Minibinder design against a Desulfuromonas sp. response regulatory domain-containing protein

Target sequence: MSSKKLKIMIVEDEKSVRESHTWFFEDLGNEVIFGEVPFSCDVWKGYSCTRNAPCADVLIIDHHLPGMKGLEFLADLKTKGCKRPFSNVLLISGDTTSIDMDKAKEIGVTVVQKPMEIEFLEAWLKNIKRPDDRQLNSIYLKSNKSDPN

Starting binder: QDLALEFRNIFKILLRAGDPDRAAEIFQDYFEQLVRRFAEQGDPERLDAALFMYQFFERRADRIRRRQ

Modelled complex:
Amino acid sequence: MSSKKLKIMIVEDEKSVRESHTWFFEDLGNEVIFGEVPFSCDVWKGYSCTRNAPCADVLIIDHHLPGMKGLEFLADLKTKGCKRPFSNVLLISGDTTSIDMDKAKEIGVTVVQKPMEIEFLEAWLKNIKRPDDRQLNSIYLKSNKSDPN
Amino acid sequence: QDLALEFRNIFKILLRAGDPDRAAEIFQDYFEQLVRRFAEQGDPERLDAALFMYQFFERRADRIRRRQ
């Protein structure tokens, strides 16, 4: 009934932008993991993803990454086994006119112009889809052998 | 320089003093100087960060006013 805590991954190479977004999401009560690049992601390293579930609930990623465009990385994620719902991804840029919007739509990500509007972010977070809620409830049922109602 | 950390620390100190209107005035003056500097230097990413943090500051200050 109250808003649930999300795990939010922020990928942004500019420290001031990265930390301002981190501060905002943490102030809302979420867990934030961050980096200049997605250094823990096997797809970023050139491999396929072997995870069974998304590594975070939300991804906020800059289009201009060192060595690769964010949209290109997102396309790689989608074809190389990433389990994240791409509706839970924001691709952010200081100049969205340079982004292939047809490709972003095909992948299913939302494109946002920097600086992001806080009212938009608050509304967007309320609509985050979390299939993991159903999986976590199933785990509890198996572990406790009780009727969770 | 770690701009977001500096903002966060100044923010916490000013708002803990319990006078959000004075904190807003001091922060506004500081913020306007930074915005001008980043615009003059052609530093759009730091400008974007500053503008985002200003929105966050106004939200935090309003929350504190409501508690007083």
């Amino acid at each position: 009934m109250s808003s649930k805590k999300l795990k939010i991954m922020i990928v942004e190479d500019e420290k001031s932008v990265r930390e301002s977004h981190t501060w905002f999401f943490e102030d809302l009560g979420n867990e934030v993991i961050f980096g200049e690049v997605p250094f823990s992601c096997d797809v970023w390293k050139g491999y396929s993803c072997t995870r069974n579930a998304p590594c975070a609930d939300v991804l906020i990623i800059d289009h201009h990454l060192p060595g690769m465009k964010g949209l290109e990385f997102l396309a790689d994620l989608k074809t190389k086994g990433c389990k994240r719902p791409f509706s839970n991804v924001l691709l952010i840029s200081g100049d969205t006119t340079s982004i292939d919007m047809d490709k972003a739509k095909e992948i299913g990500v939302t494109v946002v112009q920097k600086p992001m509007e806080i009212e938009f972010l608050e509304a967007w977070l309320k609509n985050i889809k979390r299939p993991d809620d159903r999986q976590l409830n199933s785990i509890y049922l198996k572990s406790n052998k009780s009727d969770p109602n | 320089q770690d701009l977001a950390l500096e903002f966060r620390n100044i923010f916490k100190i000013l708002l803990r003093a319990g006078d959000p209107d004075r904190a807003a005035e001091i922060f506004q003056d500081y913020f306007e100087q930074l915005v001008r500097r980043f615009a003059e230097q052609g530093d759009p990413e730091r400008l974007d960060a500053a503008l985002f943090m200003y929105q966050f500051f106004e939200r935090r200050a309003d929350r504190i006013r409501r508690r007083q």

All structures and binding outcomes here are computed, not measured.

1. I'd call Phe52Ser + Gln55Ile a large predicted loss against the starting binder, which remains the working design. Binder Phe52 sits against target Ser20, His21, Phe24, Met116, Ile118 and Leu121, while Gln55 hydrogen-bonds to the backbone of target Met116 and Ile118. The variant finds no reliable pose, plausibly because serine cannot fill that largely hydrophobic site and isoleucine's side chain cannot hydrogen-bond.

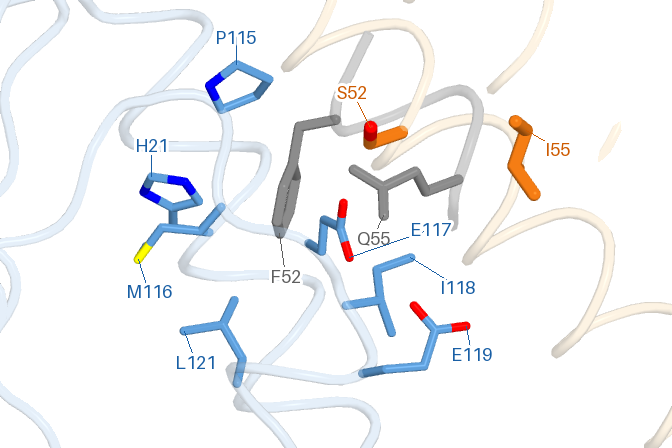
Phe52Ser + Gln55Ile near target His21, Met116, Ile118 and Leu121, with old side chains gray, new ones orange and target residues blue. Throughout, dashed lines are the polar contacts of just the one model drawn; the text goes by what most predictions agree on, which may be fewer bonds.

2. Note on Met53Leu + Arg59Gln: predicted binding goes up, and both substitutions are kept. On the binder's third helix, Leu53 preserves methionine's contacts with target Ser20 and Trp23. Gln59 trades a salt bridge to target Glu122 for a hydrogen bond and also touches Ile118. Either substitution could supply the gain.

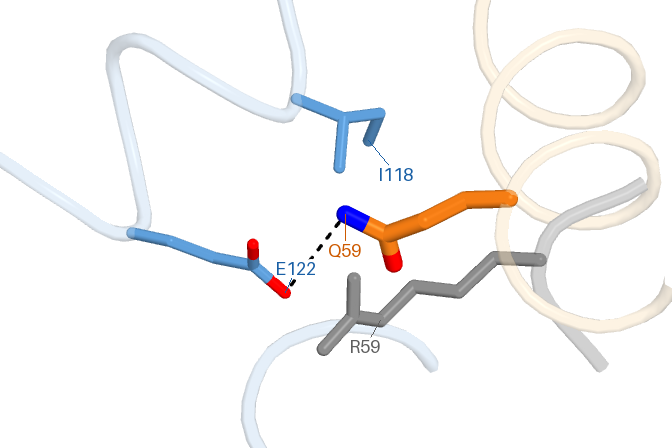
Arg59Gln with target Ile118 and Glu122.

3. With Leu3Glu + Arg63Glu, the binder likely ranks below the working design, so both are dropped. Binder residue 3 loses its contact with target Ser16. Residue 63, previously salt-bridged to target Glu122, now puts a negative charge beside it, which probably adds repulsion.

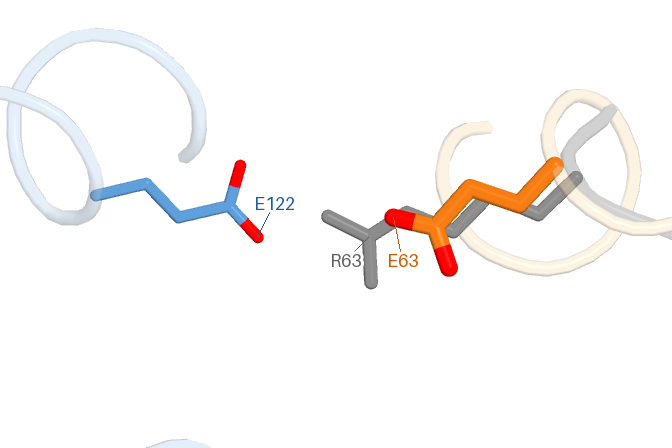
Arg63Glu with target Glu122.

4. With Asp48Glu + Ala49Glu + Phe52Ala introduced, predicted affinity falls sharply, and the variant is discarded. No dependable pose emerges. Alanine removes the binder's Phe52 ring, while bulkier, charged glutamate replaces Ala49 against target Ser16 and Val17. Both are plausible causes, and the longer side chain at 48, by target Lys114, cannot be judged separately.

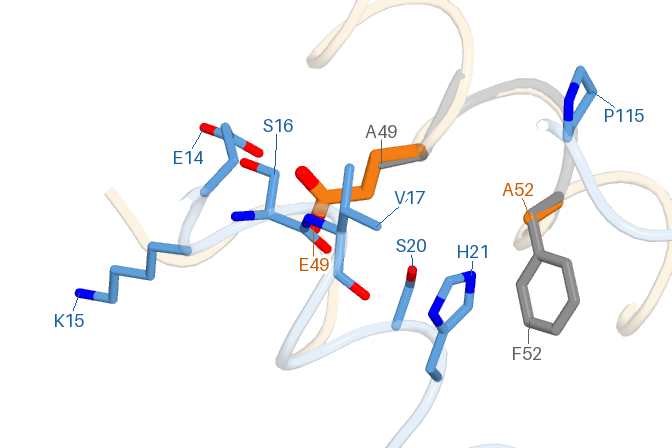
Phe52Ala + Ala49Glu laid onto the earlier design's pose, near target Ser16, Val17, Ser20 and His21.

5. I'd call Glu45Asp + Leu53Ile a predicted loss, and neither is kept. The shorter Asp45 loses the binder's salt bridge to target Lys114 yet stays near the like charge of Glu14. Ile53 still touches target Ser20 but no longer Trp23, perhaps because it branches closer to the backbone than leucine.

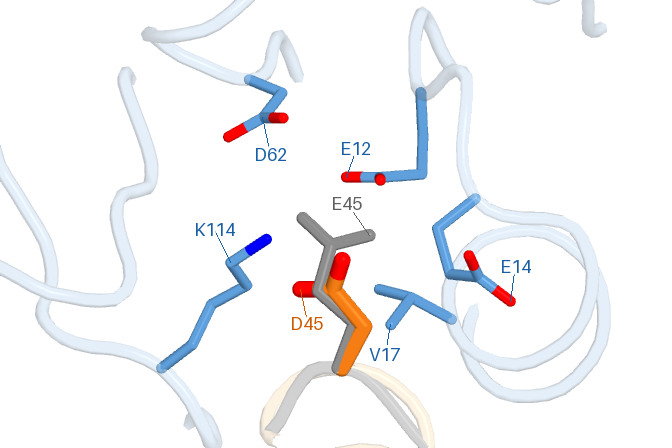
Glu45Asp with target Glu12, Glu14, Asp62 and Lys114.

6. Note on Phe56Lys + Gln59Ala: predicted binding goes far down, so the working design stands. The complex cannot be placed with confidence. Lysine puts a charge where the binder's ring met target Trp23, Phe24 and Asp27, which may suit the aromatic pair poorly. Alanine also forfeits the hydrogen bond to target Glu122.

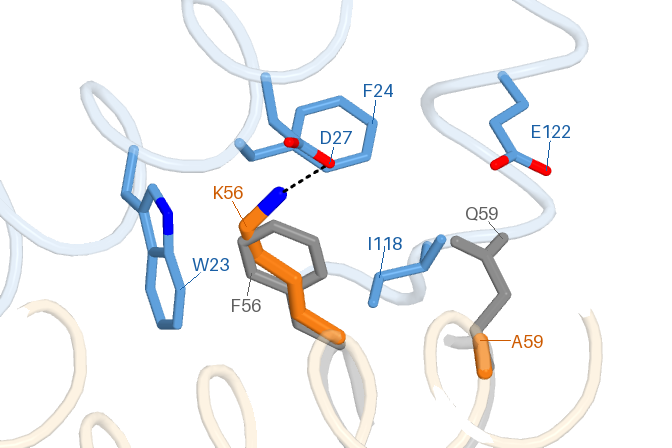
Phe56Lys + Gln59Ala near target Trp23, Phe24, Asp27, Ile118 and Glu122.

7. With Asn9Arg + Phe11Ser + Lys12Arg, the binder likely ranks above the working design and replaces it. On the binder's first helix, positions 9 and 12 have no consistent target contact before or after, and Ser11 only grazes target Trp23, where phenylalanine rested. Binder Arg60 also loses its salt bridge to target Asp27. The contacts do not explain the gain.

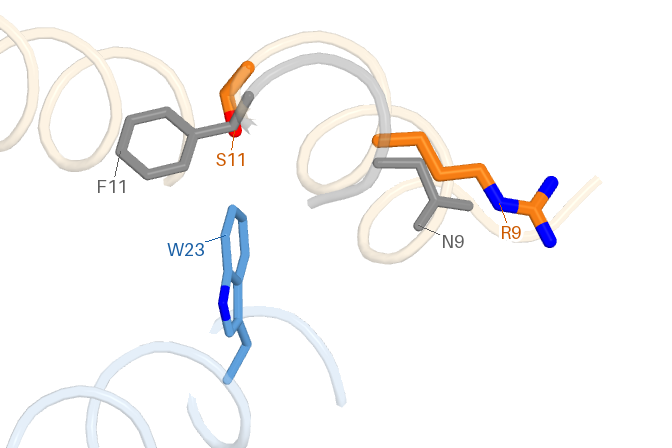
Phe11Ser + Asn9Arg, with target Trp23.

8. With Arg8Ala + Phe52Tyr introduced, predicted affinity drops steeply, and both are rejected. The binder docks differently: Tyr52 lies against target Lys114 and Pro115, out of phenylalanine's site, and Ala8 merely brushes target Trp23, which arginine lay against. The site may have no room or partner for tyrosine's hydroxyl, though Ala8 could contribute.

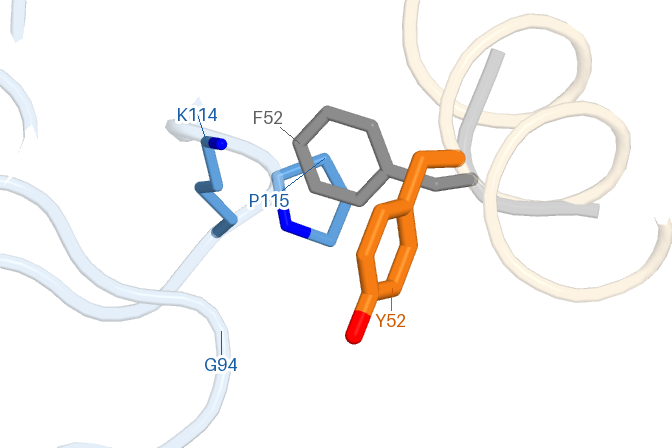
Phe52Tyr with the old binder laid onto the new pose, near target Gly94, Lys114 and Pro115.

9. I'd call Glu45Lys + Phe56His neutral for predicted binding, and the working design is unchanged. Lys45 trades a salt bridge with target Lys114 for one with Asp13 and relieves like-charge pairings with Glu12 and Glu14. His56 keeps target Trp23 and Phe24 and hydrogen-bonds to Asp27, but loses Ile118. Gains and losses may cancel.

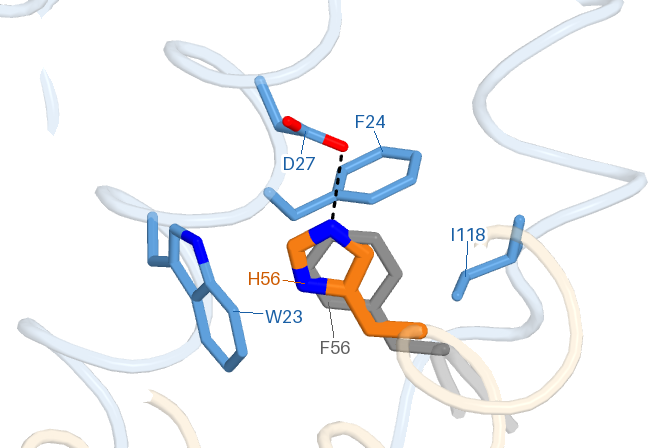
Phe56His with target Trp23, Phe24, Asp27 and Ile118.

10. Note on Arg46Gly + Arg63Trp: predicted binding goes down heavily, and neither is retained. No convincing pose remains, although the binder's arginines only skimmed the target, 46 at Glu14 and Ser16 and 63 at Asp27. Such light contacts explain little. Glycine may destabilize the third helix, and losing positive charge may matter beside this acidic surface.

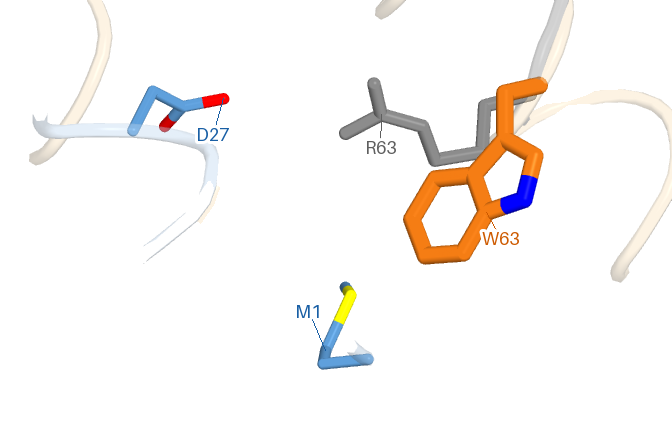
Arg63Trp with target Met1 and Asp27.

11. With Phe7Tyr + Ala49Ile, the binder likely ranks far below the working design, which stays. Tyr7 makes fuller contact with target Trp23, and Ile49 meets target Ser16 and Val17 as alanine did, but binder Leu3 leaves Ser16. Crowding at 49 would fit step 4 too, though the contacts do not establish it.

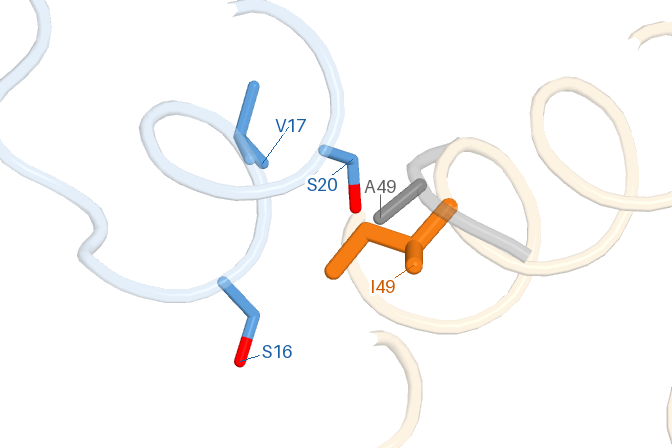
Ala49Ile with target Ser16, Val17 and Ser20.

12. With Arg8Trp + Phe56Met introduced, predicted affinity falls, so both are set aside. Trp8 keeps arginine's contact with target Trp23, but Met56 retains only Phe24, giving up Trp23, Asp27 and Ile118. Binder Leu3 and Ala4 also lose their contacts, so the bulky tryptophan may be displacing the first helix.

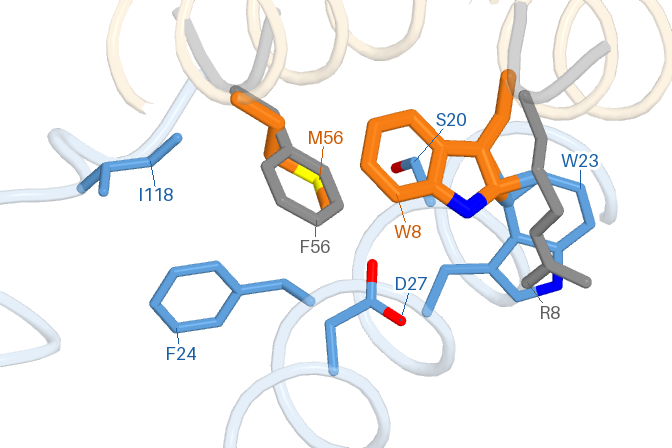
Phe56Met + Arg8Trp near target Ser20, Trp23, Phe24, Asp27 and Ile118.

13. I'd call Asp2Asn + Gln55Val a large predicted loss, and neither goes forward. Asn2 turns a like-charge pairing with target Glu19 into a hydrogen bond, which looks helpful. Val55 still touches target Ile118 but loses the backbone hydrogen bonds to Met116 and Ile118. That is the likelier cause, consistent with step 1.

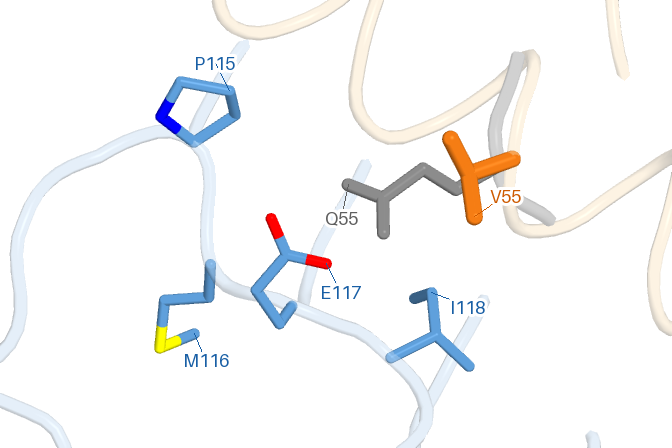
Gln55Val with target Pro115, Met116, Glu117 and Ile118.

14. Note on Arg8Val + Phe56Val: predicted binding goes up, and the pair joins the working design. Binder residue 8 moves from target Trp23 to Ser16, Glu19 and Ser20, and binder Leu5 takes up Lys15 and Glu19 as Leu3 and Ala4 let go. Val56 keeps target Trp23 and Phe24 but loses Asp27 and Ile118. A better-seated first helix may account for the gain.

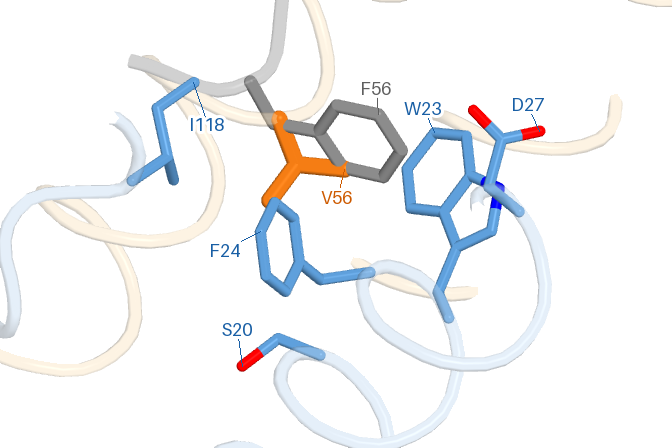
Phe56Val with target Ser20, Trp23, Phe24, Asp27 and Ile118.

15. With Arg9Ala + Glu45Gln, the binder likely ranks far below the working design, so both are dropped. Binder Arg9 by now forms a salt bridge with target Glu19, which alanine removes, and Val8 slips from Ser16 and Glu19 to Trp23. Gln45 removes like-charge pairings with target Glu12, Asp13 and Asp62, so suspicion falls mainly on Ala9.

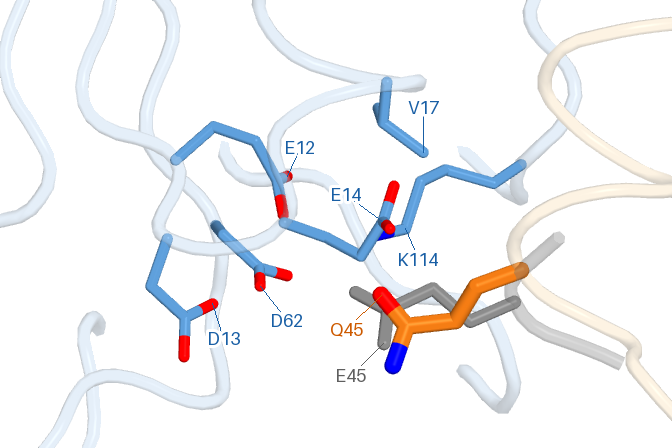
Glu45Gln with target Glu12, Asp13, Glu14 and Asp62.

16. With Pro44Thr + Val56His introduced, predicted affinity rises, and both are carried forward. His56 keeps target Trp23 and Phe24 and adds a hydrogen bond to Asp27, as its polar ring suits this mixed aromatic and acidic patch. Position 44 makes no lasting target contact either way, though replacing proline could affect the binder's helix.

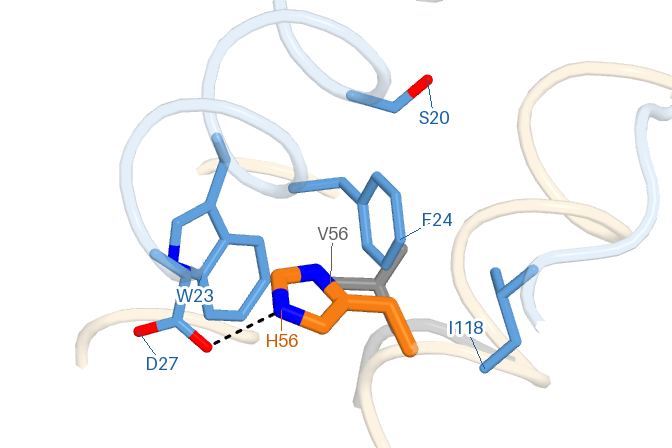
Val56His with target Ser20, Trp23, Phe24, Asp27 and Ile118.

17. I'd call Arg12Gln + Leu15Ile a large predicted loss, and the working design stands. Binder Arg12 and Leu15 both rest on target Trp23 at this point. Gln12 stays in contact but lacks the positive charge that can favor an aromatic ring, and Ile15 loses touch. Binder Val8 also leaves target Glu19, suggesting a shifted first helix.

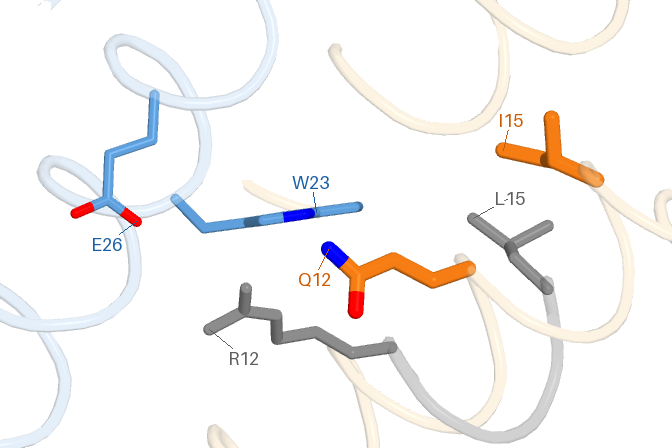
Arg12Gln + Leu15Ile, with target Trp23 and Glu26.

18. Note on Ala24Glu + Glu45Lys: predicted binding goes up, and both are kept. Lys45 turns like-charge pairings with target Glu12, Asp13 and Asp62 into salt bridges, though it sits near positive Lys114. Position 24, on the binder's second helix, stays clear of the target. The charge reversal is the likelier cause, and it engages this acidic cluster more fully than in step 9.

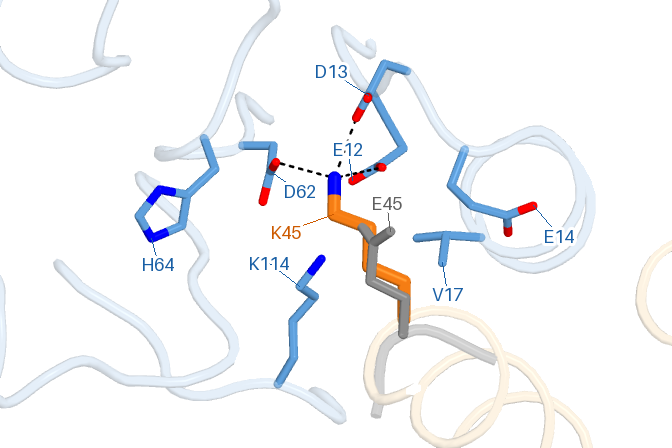
Glu45Lys with target Glu12, Asp13, Glu14, Asp62 and Lys114.

The best design is the one from step 18, predicted to bind far better than the starting binder and to form a confidently placed interface. It carries Arg8Val + Asn9Arg + Phe11Ser + Lys12Arg + Ala24Glu + Pro44Thr + Glu45Lys + Met53Leu + Phe56His + Arg59Gln.

Final binder: QDLALEFVRISRILLRAGDPDRAEEIFQDYFEQLVRRFAEQGDTKRLDAALFLYQHFEQRADRIRRRQ

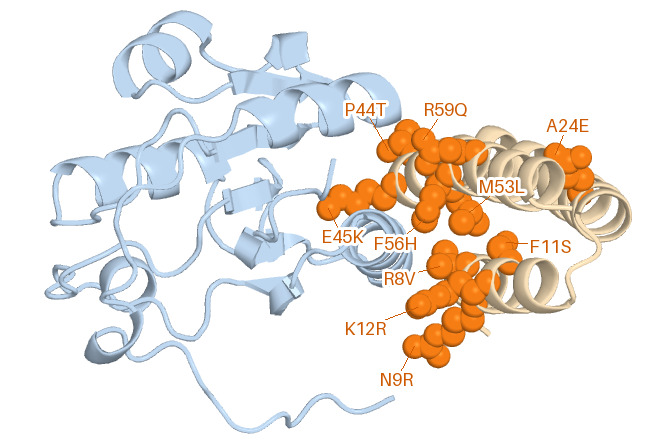
The whole final complex, with the target pale blue, the binder pale orange and side chains that differ from the start as orange spheres.

No substitution was tested alone, so preferences at single positions are inferences. On the binder's third helix, the predictions favor Phe52 in the hydrophobic site around target Phe24, Met116, Ile118 and Leu121, Gln55 hydrogen-bonding to the target backbone, and a small Ala49 against Ser16 and Val17. Leu53 suits target Trp23, and Gln59 pairs with Glu122. Position 56 appears to need contact with both target Trp23 and Phe24, which phenylalanine, valine and histidine provide, with histidine also bonding to Asp27.

Around this core, the predictions favor positive binder side chains facing target acids: Lys45 at Glu12, Asp13 and Asp62, Arg46 at Glu14, Arg9 at Glu19, and Arg60 and Arg63 at Asp27. On the first helix they favor a compact Val8, with Arg12 and Leu15 against target Trp23.

The predictions disfavor variants that shrink Phe52 or add a hydroxyl to it, put a branched hydrophobic residue at 55, enlarge Ala49, place lysine or methionine at 56, swap Leu15 or Leu53 for isoleucine, or remove arginines facing the target's acidic residues.